The starting design is a nanobody (VHH) directed against a translation elongation factor EFTu-like domain-containing protein. It lies across the target's strands, with its three complementarity-determining regions (CDRs) making most of the contacts and its framework meeting a short helix.

The target sequence, possibly a single domain of the protein, is: MKEKEIGYVSKFFGQISVAAIEITAGKLNIGDTIHIKGHTTDFNAEIESMQVDHEPVDSVKKGDNIGVKVAHKTRRHDKVFKLVD

The starting nanobody is: EVQLVESGGGLVQPGGSLTLSCAASGSTFIFFLMAWYRQAPGKKRELVAGIFTDGDTKYMDSVKGRFTISRDNAKNSVYLQMNSLRAEDTAVYYCTAIDFSGRGPRFGSYWGQGTLVTVSS

Predicted starting complex, target first:
Amino acid sequence: MKEKEIGYVSKFFGQISVAAIEITAGKLNIGDTIHIKGHTTDFNAEIESMQVDHEPVDSVKKGDNIGVKVAHKTRRHDKVFKLVD
Amino acid sequence: EVQLVESGGGLVQPGGSLTLSCAASGSTFIFFLMAWYRQAPGKKRELVAGIFTDGDTKYMDSVKGRFTISRDNAKNSVYLQMNSLRAEDTAVYYCTAIDFSGRGPRFGSYWGQGTLVTVSS
Repeated sequence: MKEKEIGYVSKFFGQISVAAIEITAGKLNIGDTIHIKGHTTDFNAEIESMQVDHEPVDSVKKGDNIGVKVAHKTRRHDKVFKLVD
Repeated sequence: EVQLVESGGGLVQPGGSLTLSCAASGSTFIFFLMAWYRQAPGKKRELVAGIFTDGDTKYMDSVKGRFTISRDNAKNSVYLQMNSLRAEDTAVYYCTAIDFSGRGPRFGSYWGQGTLVTVSS
């Protein structure tokens, strides 16, 4: 499985299980799978929706910020990779 | 600016029901998450229930089966139906919304001023 680093977790909202992710490179589309990886973190999540400036969008790129529902705990600065292939 | 306004709190007997409402004003967009938190005297603010834009819900264990969260995106509102109320549900209930808007490490976290629910004989 090829992976491309596209961002990092900037905050984790533990009670609602949402990771805030800042996009630092590449492009991310609805339906893409991401891999969140850190010292205590290693799991995949699928992108179901994204917003930029309060509007739903189909894709995001460098400089954008998103929230992702996750099944597992993440930590600030965990790396985020996009699965490509 | 976005403001959240809660309503529906009050005094109710154990076993009773209340419906809390929260309307977002100053915005026409749909928040990623709308939720209810509560805080009883001397306790930490805790999540009661949340509802995502896709309809997924989350509840704290002690309210499952008794409380139901719902949202009306056309009215930009969230509701909490509270049934089978108990003395331990007495708290100030706060509406909150979380929004991932803009560029950079910025998150819109919005809170209402709260509505008091008192469950007492």

Numbering is sequential along each chain, not an antibody scheme. Binder F32, F52, F100 and F107 cover a largely nonpolar patch around target F13, V18, A20 and G67, while binder D54 and D56 form salt bridges with target K69. All structures and changes in binding are computed predictions, not laboratory measurements. Each trial mutates the best design so far, called the reference, and only improvements are carried forward.

The first trial combines F29L, where the CDR1 phenylalanine rests against target H54, with I98M, where the CDR3 isoleucine meets target F13. Predicted affinity is lower than the reference's. The variant has no reliable placement, so neither mutation can be singled out.

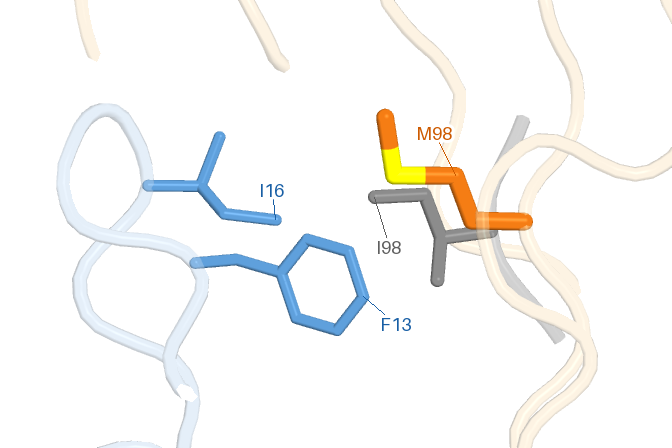
I98M near target F13 and I16, with the old side chain gray, the new one orange and target residues blue. Dashes in these pictures mark polar contacts in a single prediction; the text goes by what most predictions agree on, which may be fewer bonds.

In CDR2, F52W enlarges a ring lying on target V18 and K69, and K58S shortens a side chain reaching target Q15 and I16. Carrying both, the nanobody is predicted to be a weaker binder. Its pose is uncertain; crowding by tryptophan and loss of the lysine's packing are both possible causes.

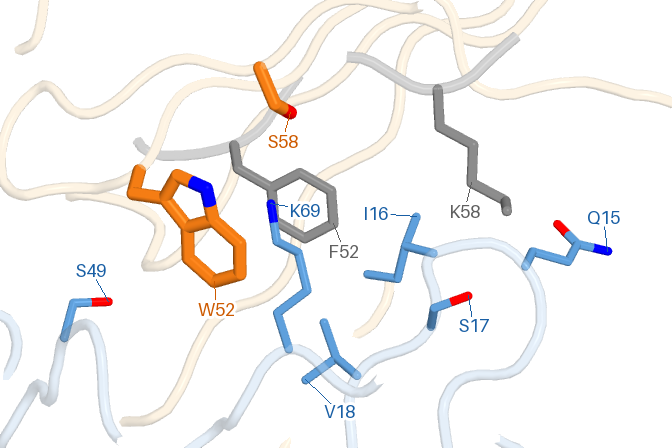
F52W and K58S with target Q15, I16, V18 and K69.

F31L alters a CDR1 residue with no stable target contact, while L33I reshapes the leucine touching target I16. Relative to the reference, modelled binding deteriorates. No dependable pose emerges to explain why these modest changes matter.

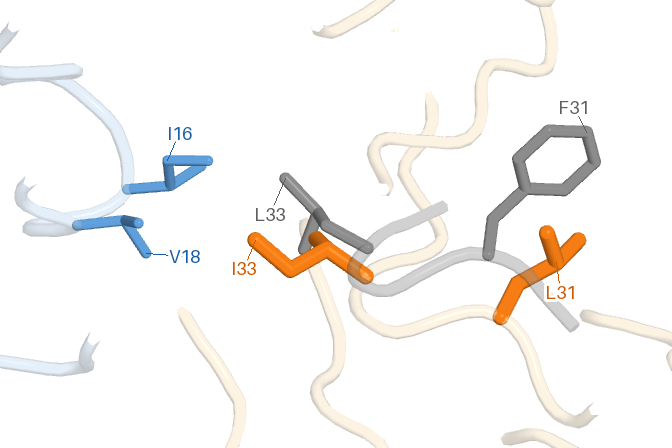
L33I and F31L with target I16 and V18.

I30N puts an amide in place of a CDR1 isoleucine that grazes target Q51. We would expect binding on par with the reference's. Asparagine makes the same marginal contact, suggesting that this position does not need a hydrophobic side chain. The reference stays as it is.

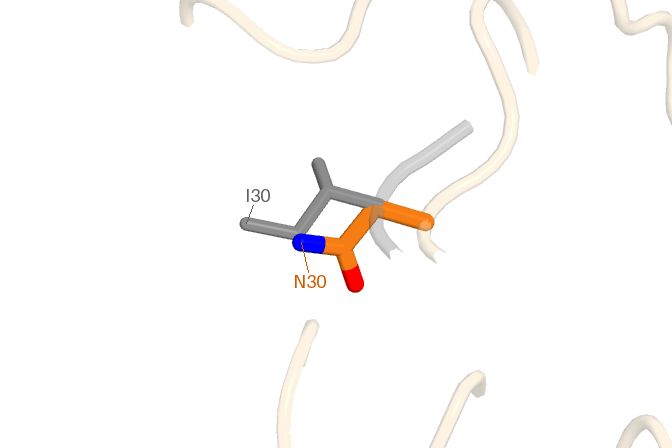
I30N, with no target residue near enough to be drawn.

R106K exchanges one cation for another in CDR3, where the arginine has a backbone hydrogen bond with target N65. Computed affinity is similar. Lysine only brushes N65, and packing is lost between binder F100 and target V18 and between binder S101 and target D53. Binder R103 no longer sits near the like charge of target K61, which may compensate.

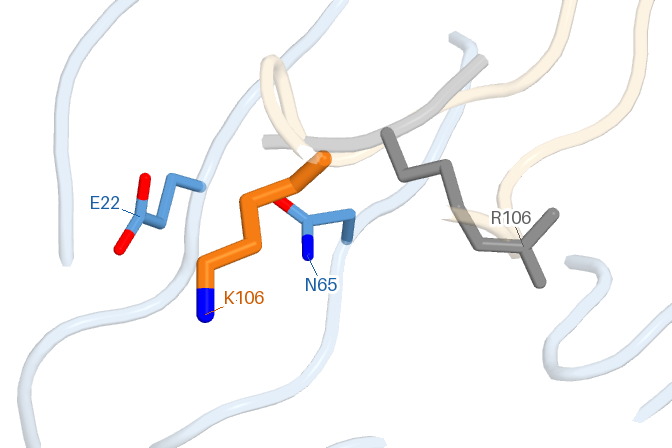
R106K beside target E22 and N65.

L33D introduces a carboxylate where leucine lies against target I16. The nanobody is predicted to be a far weaker binder than the reference. It cannot be placed with confidence, but a likely reason is the cost of stripping water from a charge beside a nonpolar side chain.

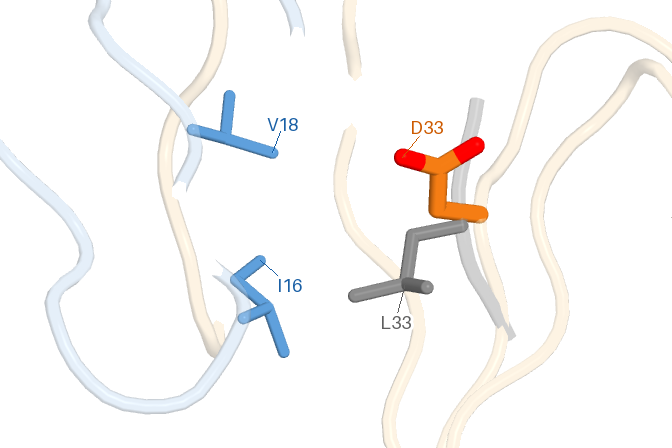
L33D, overlaid on the earlier pose, with target I16 and V18.

F31L, at the position lacking a stable contact, now accompanies F32L, which removes the CDR1 ring covering target V18 and G67. Predicted binding deteriorates, and the pose is unresolved. Glycine leaves the strand's backbone exposed to a flat ring, so losing F32 could matter, although this pair does not isolate it.

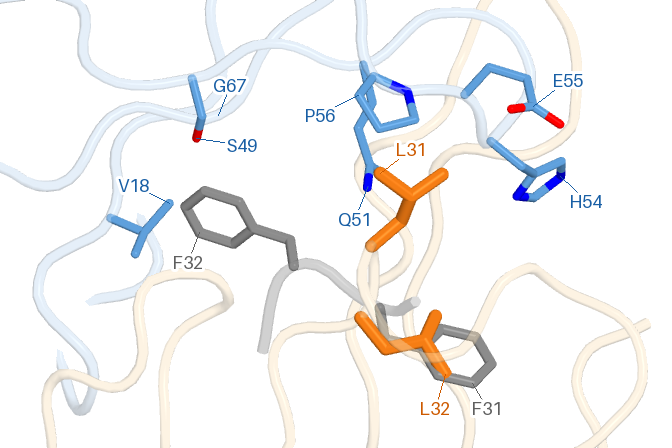
F32L and F31L, overlaid on the earlier pose, with target V18, Q51 and G67.

L33F offers target I16 an aromatic ring in place of leucine. Expected binding is level with the reference's, and the mutation is not kept. Phenylalanine preserves the contact, but binder L47 loses its own with I16 and binder S101 loses its hydrogen bond to target H54. Set against aspartate, this suggests that nonpolar character matters more here than exact size.

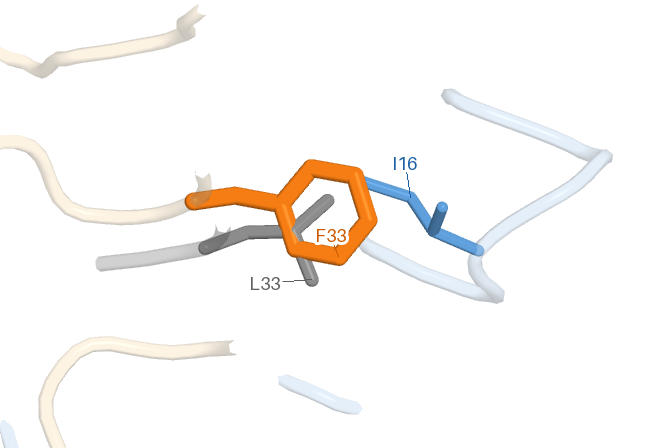
L33F next to target I16.

F52M and F107T remove two rings, one on target V18 and K69, the other in CDR3 on target K11, F13 and A20. The variant's predicted affinity is lower. No trustworthy pose is available, though poorer coverage of the nonpolar patch is a plausible cause.

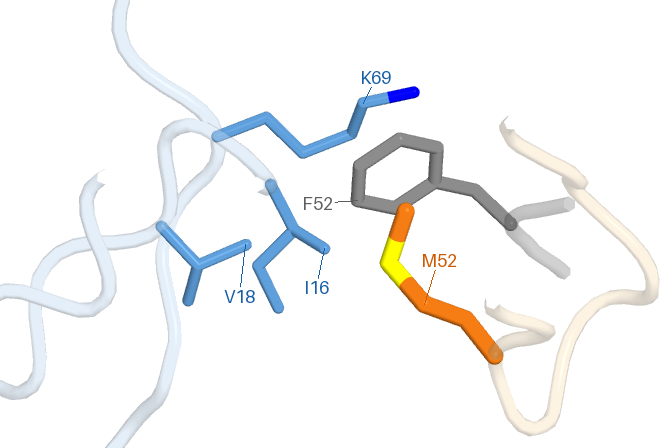
F52M with target I16, V18 and K69.

F32D places a charge where the ring covers target V18 and G67, and P105Y replaces a CDR3 proline that skims target E22 and N65. With these, the nanobody is expected to bind more weakly. Its placement is unclear, and either a buried charge or a loop deprived of proline's rigidity could be responsible.

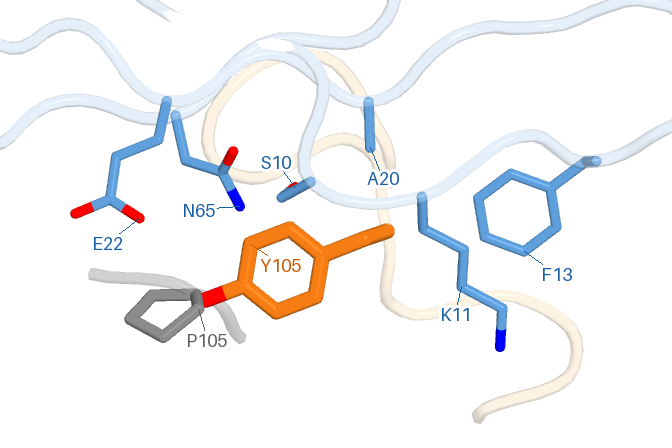
P105Y, overlaid on the earlier pose, with target K11, F13, E22 and N65.

K58T shortens the lysine lying along target Q15 and I16, while S101R replaces a CDR3 serine that touches target D53 and hydrogen-bonds to target H54. Computed binding worsens relative to the reference. Arginine might in principle pair with D53, but without a settled pose the result remains unexplained.

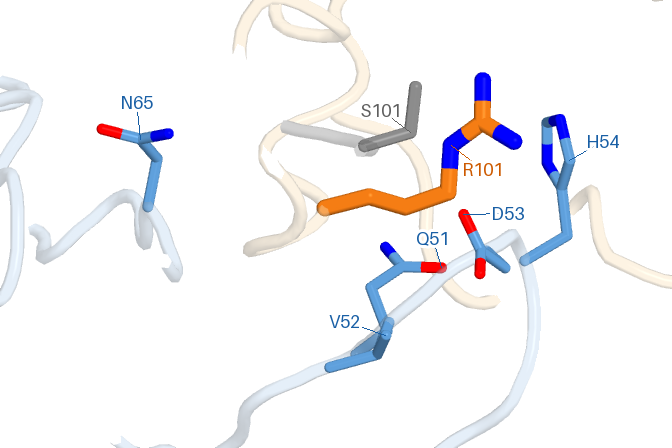
S101R with target Q51, D53, H54 and N65.

T53F installs a ring at a CDR2 threonine that makes no steady contact. We would expect stronger binding, and this variant becomes the reference. The phenylalanine settles against target S49, M50, Q51 and P56, and neighbouring binder D54 gains packing and a hydrogen bond with target S49. Engaging this loop apparently outweighs losing binder R106's backbone bond to target N65 and bringing binder D56 near the like charge of target E48.

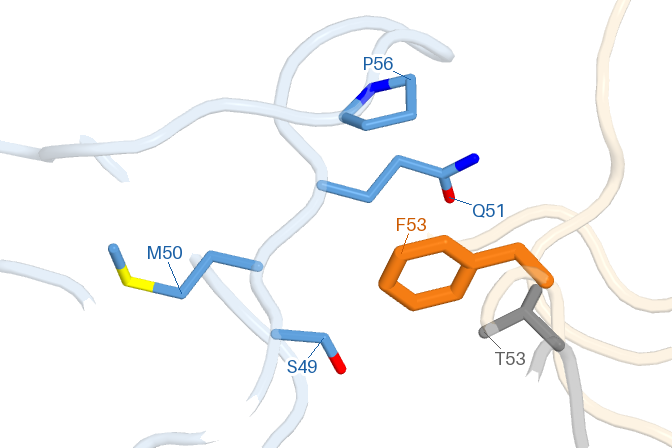
T53F with target S49, M50, Q51 and P56.

On this background, F32L alone replaces the ring over target V18 and G67. Predicted affinity is far lower than the reference's. Leucine still touches both and also reaches target V68, but binder F53 loses target M50, and binder D54 loses its hold on target S49. The ring at position 32 therefore seems to support the seating of CDR2 in a way that a branched aliphatic group cannot.

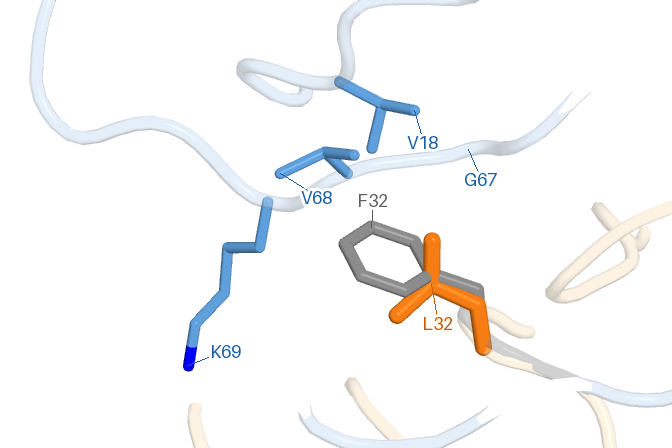
F32L with target V18, G67, V68 and K69, the old binder overlaid on the new pose.

F32H puts a smaller, more polar ring over target V18 and G67, and F107M replaces the phenylalanine now resting on target F13. Carrying both, the nanobody is predicted to bind far more weakly. No reliable pose results. Both sites may prefer a broad nonpolar face, but their contributions cannot be separated.

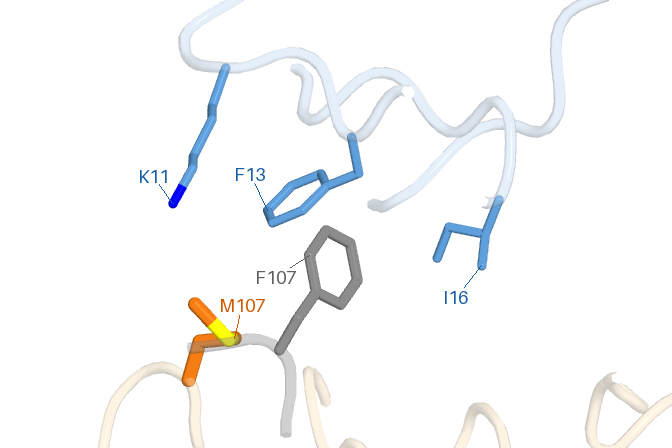
F107M, overlaid on the earlier pose, with target K11, F13 and I16.

L33F, at the contact with target I16, is paired with F53I, which replaces the ring on target S49, M50, Q51 and P56. Modelled binding deteriorates sharply. Binder F33 still meets I16, but I53 only grazes the loop, and binder D54 loses its contacts with target S49. Since L33F alone is neutral on the starting design, isoleucine's shorter reach is the likelier cause.

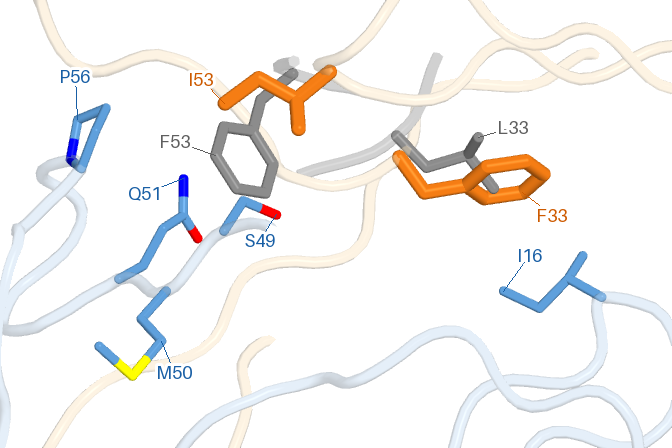
F53I and L33F with target I16, S49, M50, Q51 and P56.

F53M replaces the same ring, while D54T removes the carboxylate that hydrogen-bonds to target S49 and pairs with target K69. Binding is expected to be weaker than the reference's. Methionine retains only target Q51, and threonine makes a glancing contact with S49 and no salt bridge. New hydrogen bonds elsewhere, to target Q15, S17 and N65, seem insufficient to offset these losses.

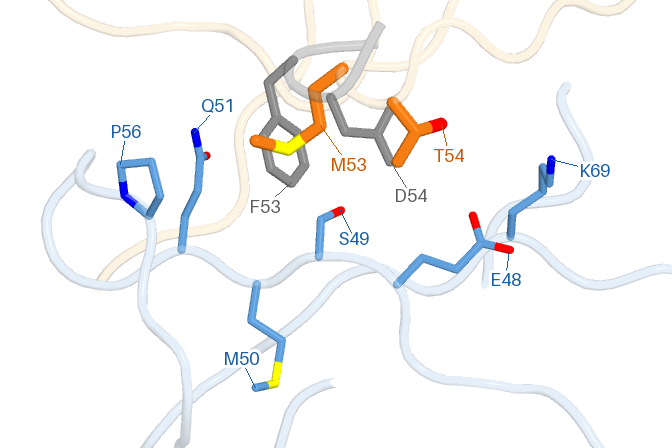
F53M and D54T with target S49, Q51, P56 and K69.

In CDR3, D99E lengthens an acid hydrogen-bonded to target H54, and S101G removes a side chain that now scarcely touches that histidine. Computed affinity is higher, and both mutations enter the reference. Glutamate keeps the bond, and glycine lightly contacts target D53. In the binder's framework, Y37 gains packing against target Q15, and R45 and L47 gain backbone hydrogen bonds to it. The pair may let the whole nanobody seat better against the helix.

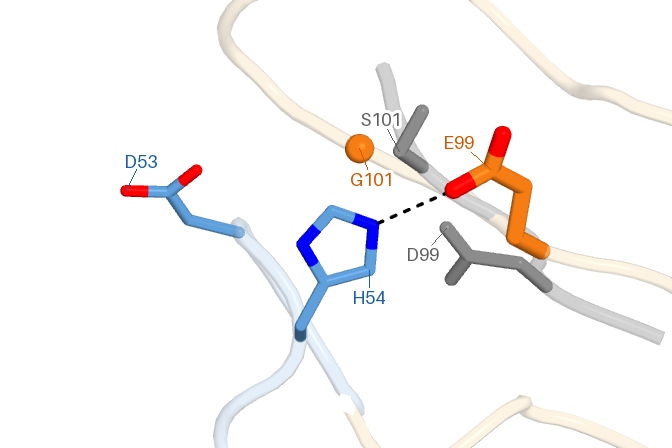
S101G and D99E beside target D53 and H54.

F29T removes the ring resting on target H54, and I30N changes a residue that now has a backbone hydrogen bond with target Q51. The nanobody carrying both is predicted to be a stronger binder and becomes the reference. Threonine has no stable contact, asparagine retains the bond, and binder F100 gains a backbone-to-backbone hydrogen bond with target D53. A less bulky CDR1 may let CDR3 approach this loop, although neither mutation is tested alone on this background.

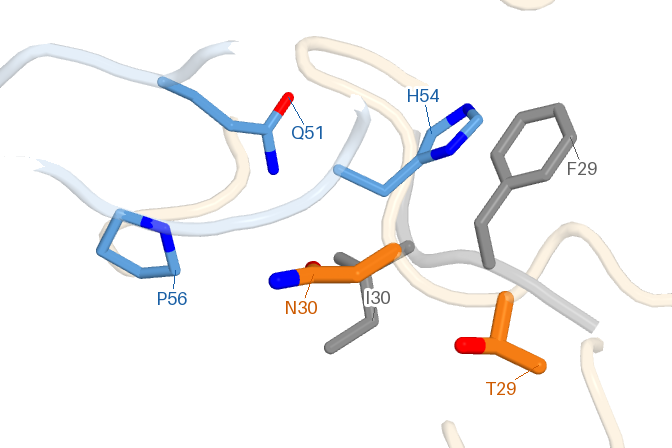
I30N and F29T with target Q51, H54 and P56.

F32I replaces the ring on target V18 and G67, at a residue also backbone-bonded to target Q51. Alongside it, R106Y removes an arginine that now lies against target N65 and forms a salt bridge with target E22. Predicted binding deteriorates greatly, leaving no credible pose. Loss of the ring, the charge pair or both could account for this.

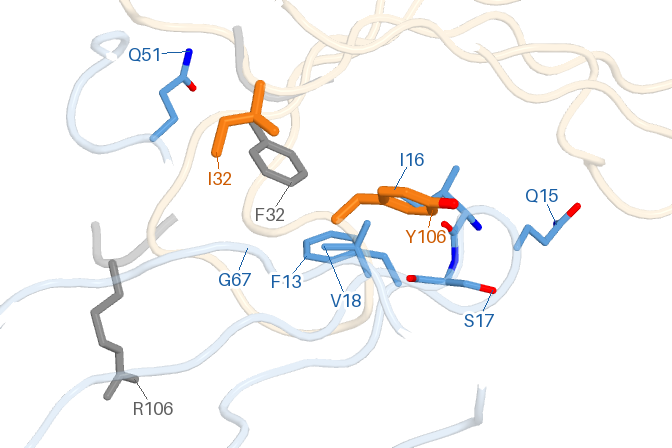
F32I and R106Y, overlaid on the earlier pose, with target F13, V18, Q51 and G67.

The best design carries F29T, I30N, T53F, D99E and S101G. It is predicted to bind far better than the starting nanobody, through a confidently modelled interface.

Its sequence is: EVQLVESGGGLVQPGGSLTLSCAASGSTTNFFLMAWYRQAPGKKRELVAGIFFDGDTKYMDSVKGRFTISRDNAKNSVYLQMNSLRAEDTAVYYCTAIEFGGRGPRFGSYWGQGTLVTVSS

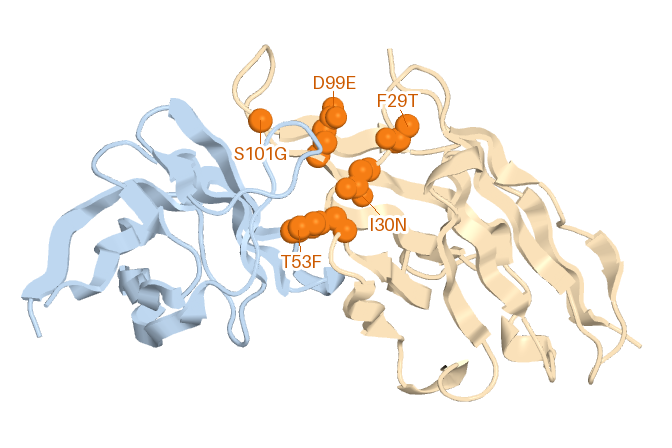
The final complex, with the target pale blue, the binder pale orange and side chains that differ from the start as orange spheres.

The predictions favor a binder that covers the target's nonpolar strand surface with phenylalanines at positions 32, 52, 100 and 107. The evidence is clearest for F32, where even leucine is costly; F52 and F107 change only in pairs, and F100's role rests on its contacts alone. A further phenylalanine at 53 extends the interface onto the target loop from S49 to P56. Around this core, the favored binder has a nonpolar residue at 33 for target I16, acids at 54 and 56 for target K69, arginine at 106 near target E22, and framework Y37, R45 and L47 against target Q15. Glutamate at 99 with glycine at 101, and small polar residues at 29 and 30, are favored as pairs. The predictions argue against placing charge on the nonpolar surface, particularly at binder position 33, and against trading the rings at 32 and 53 for aliphatic side chains.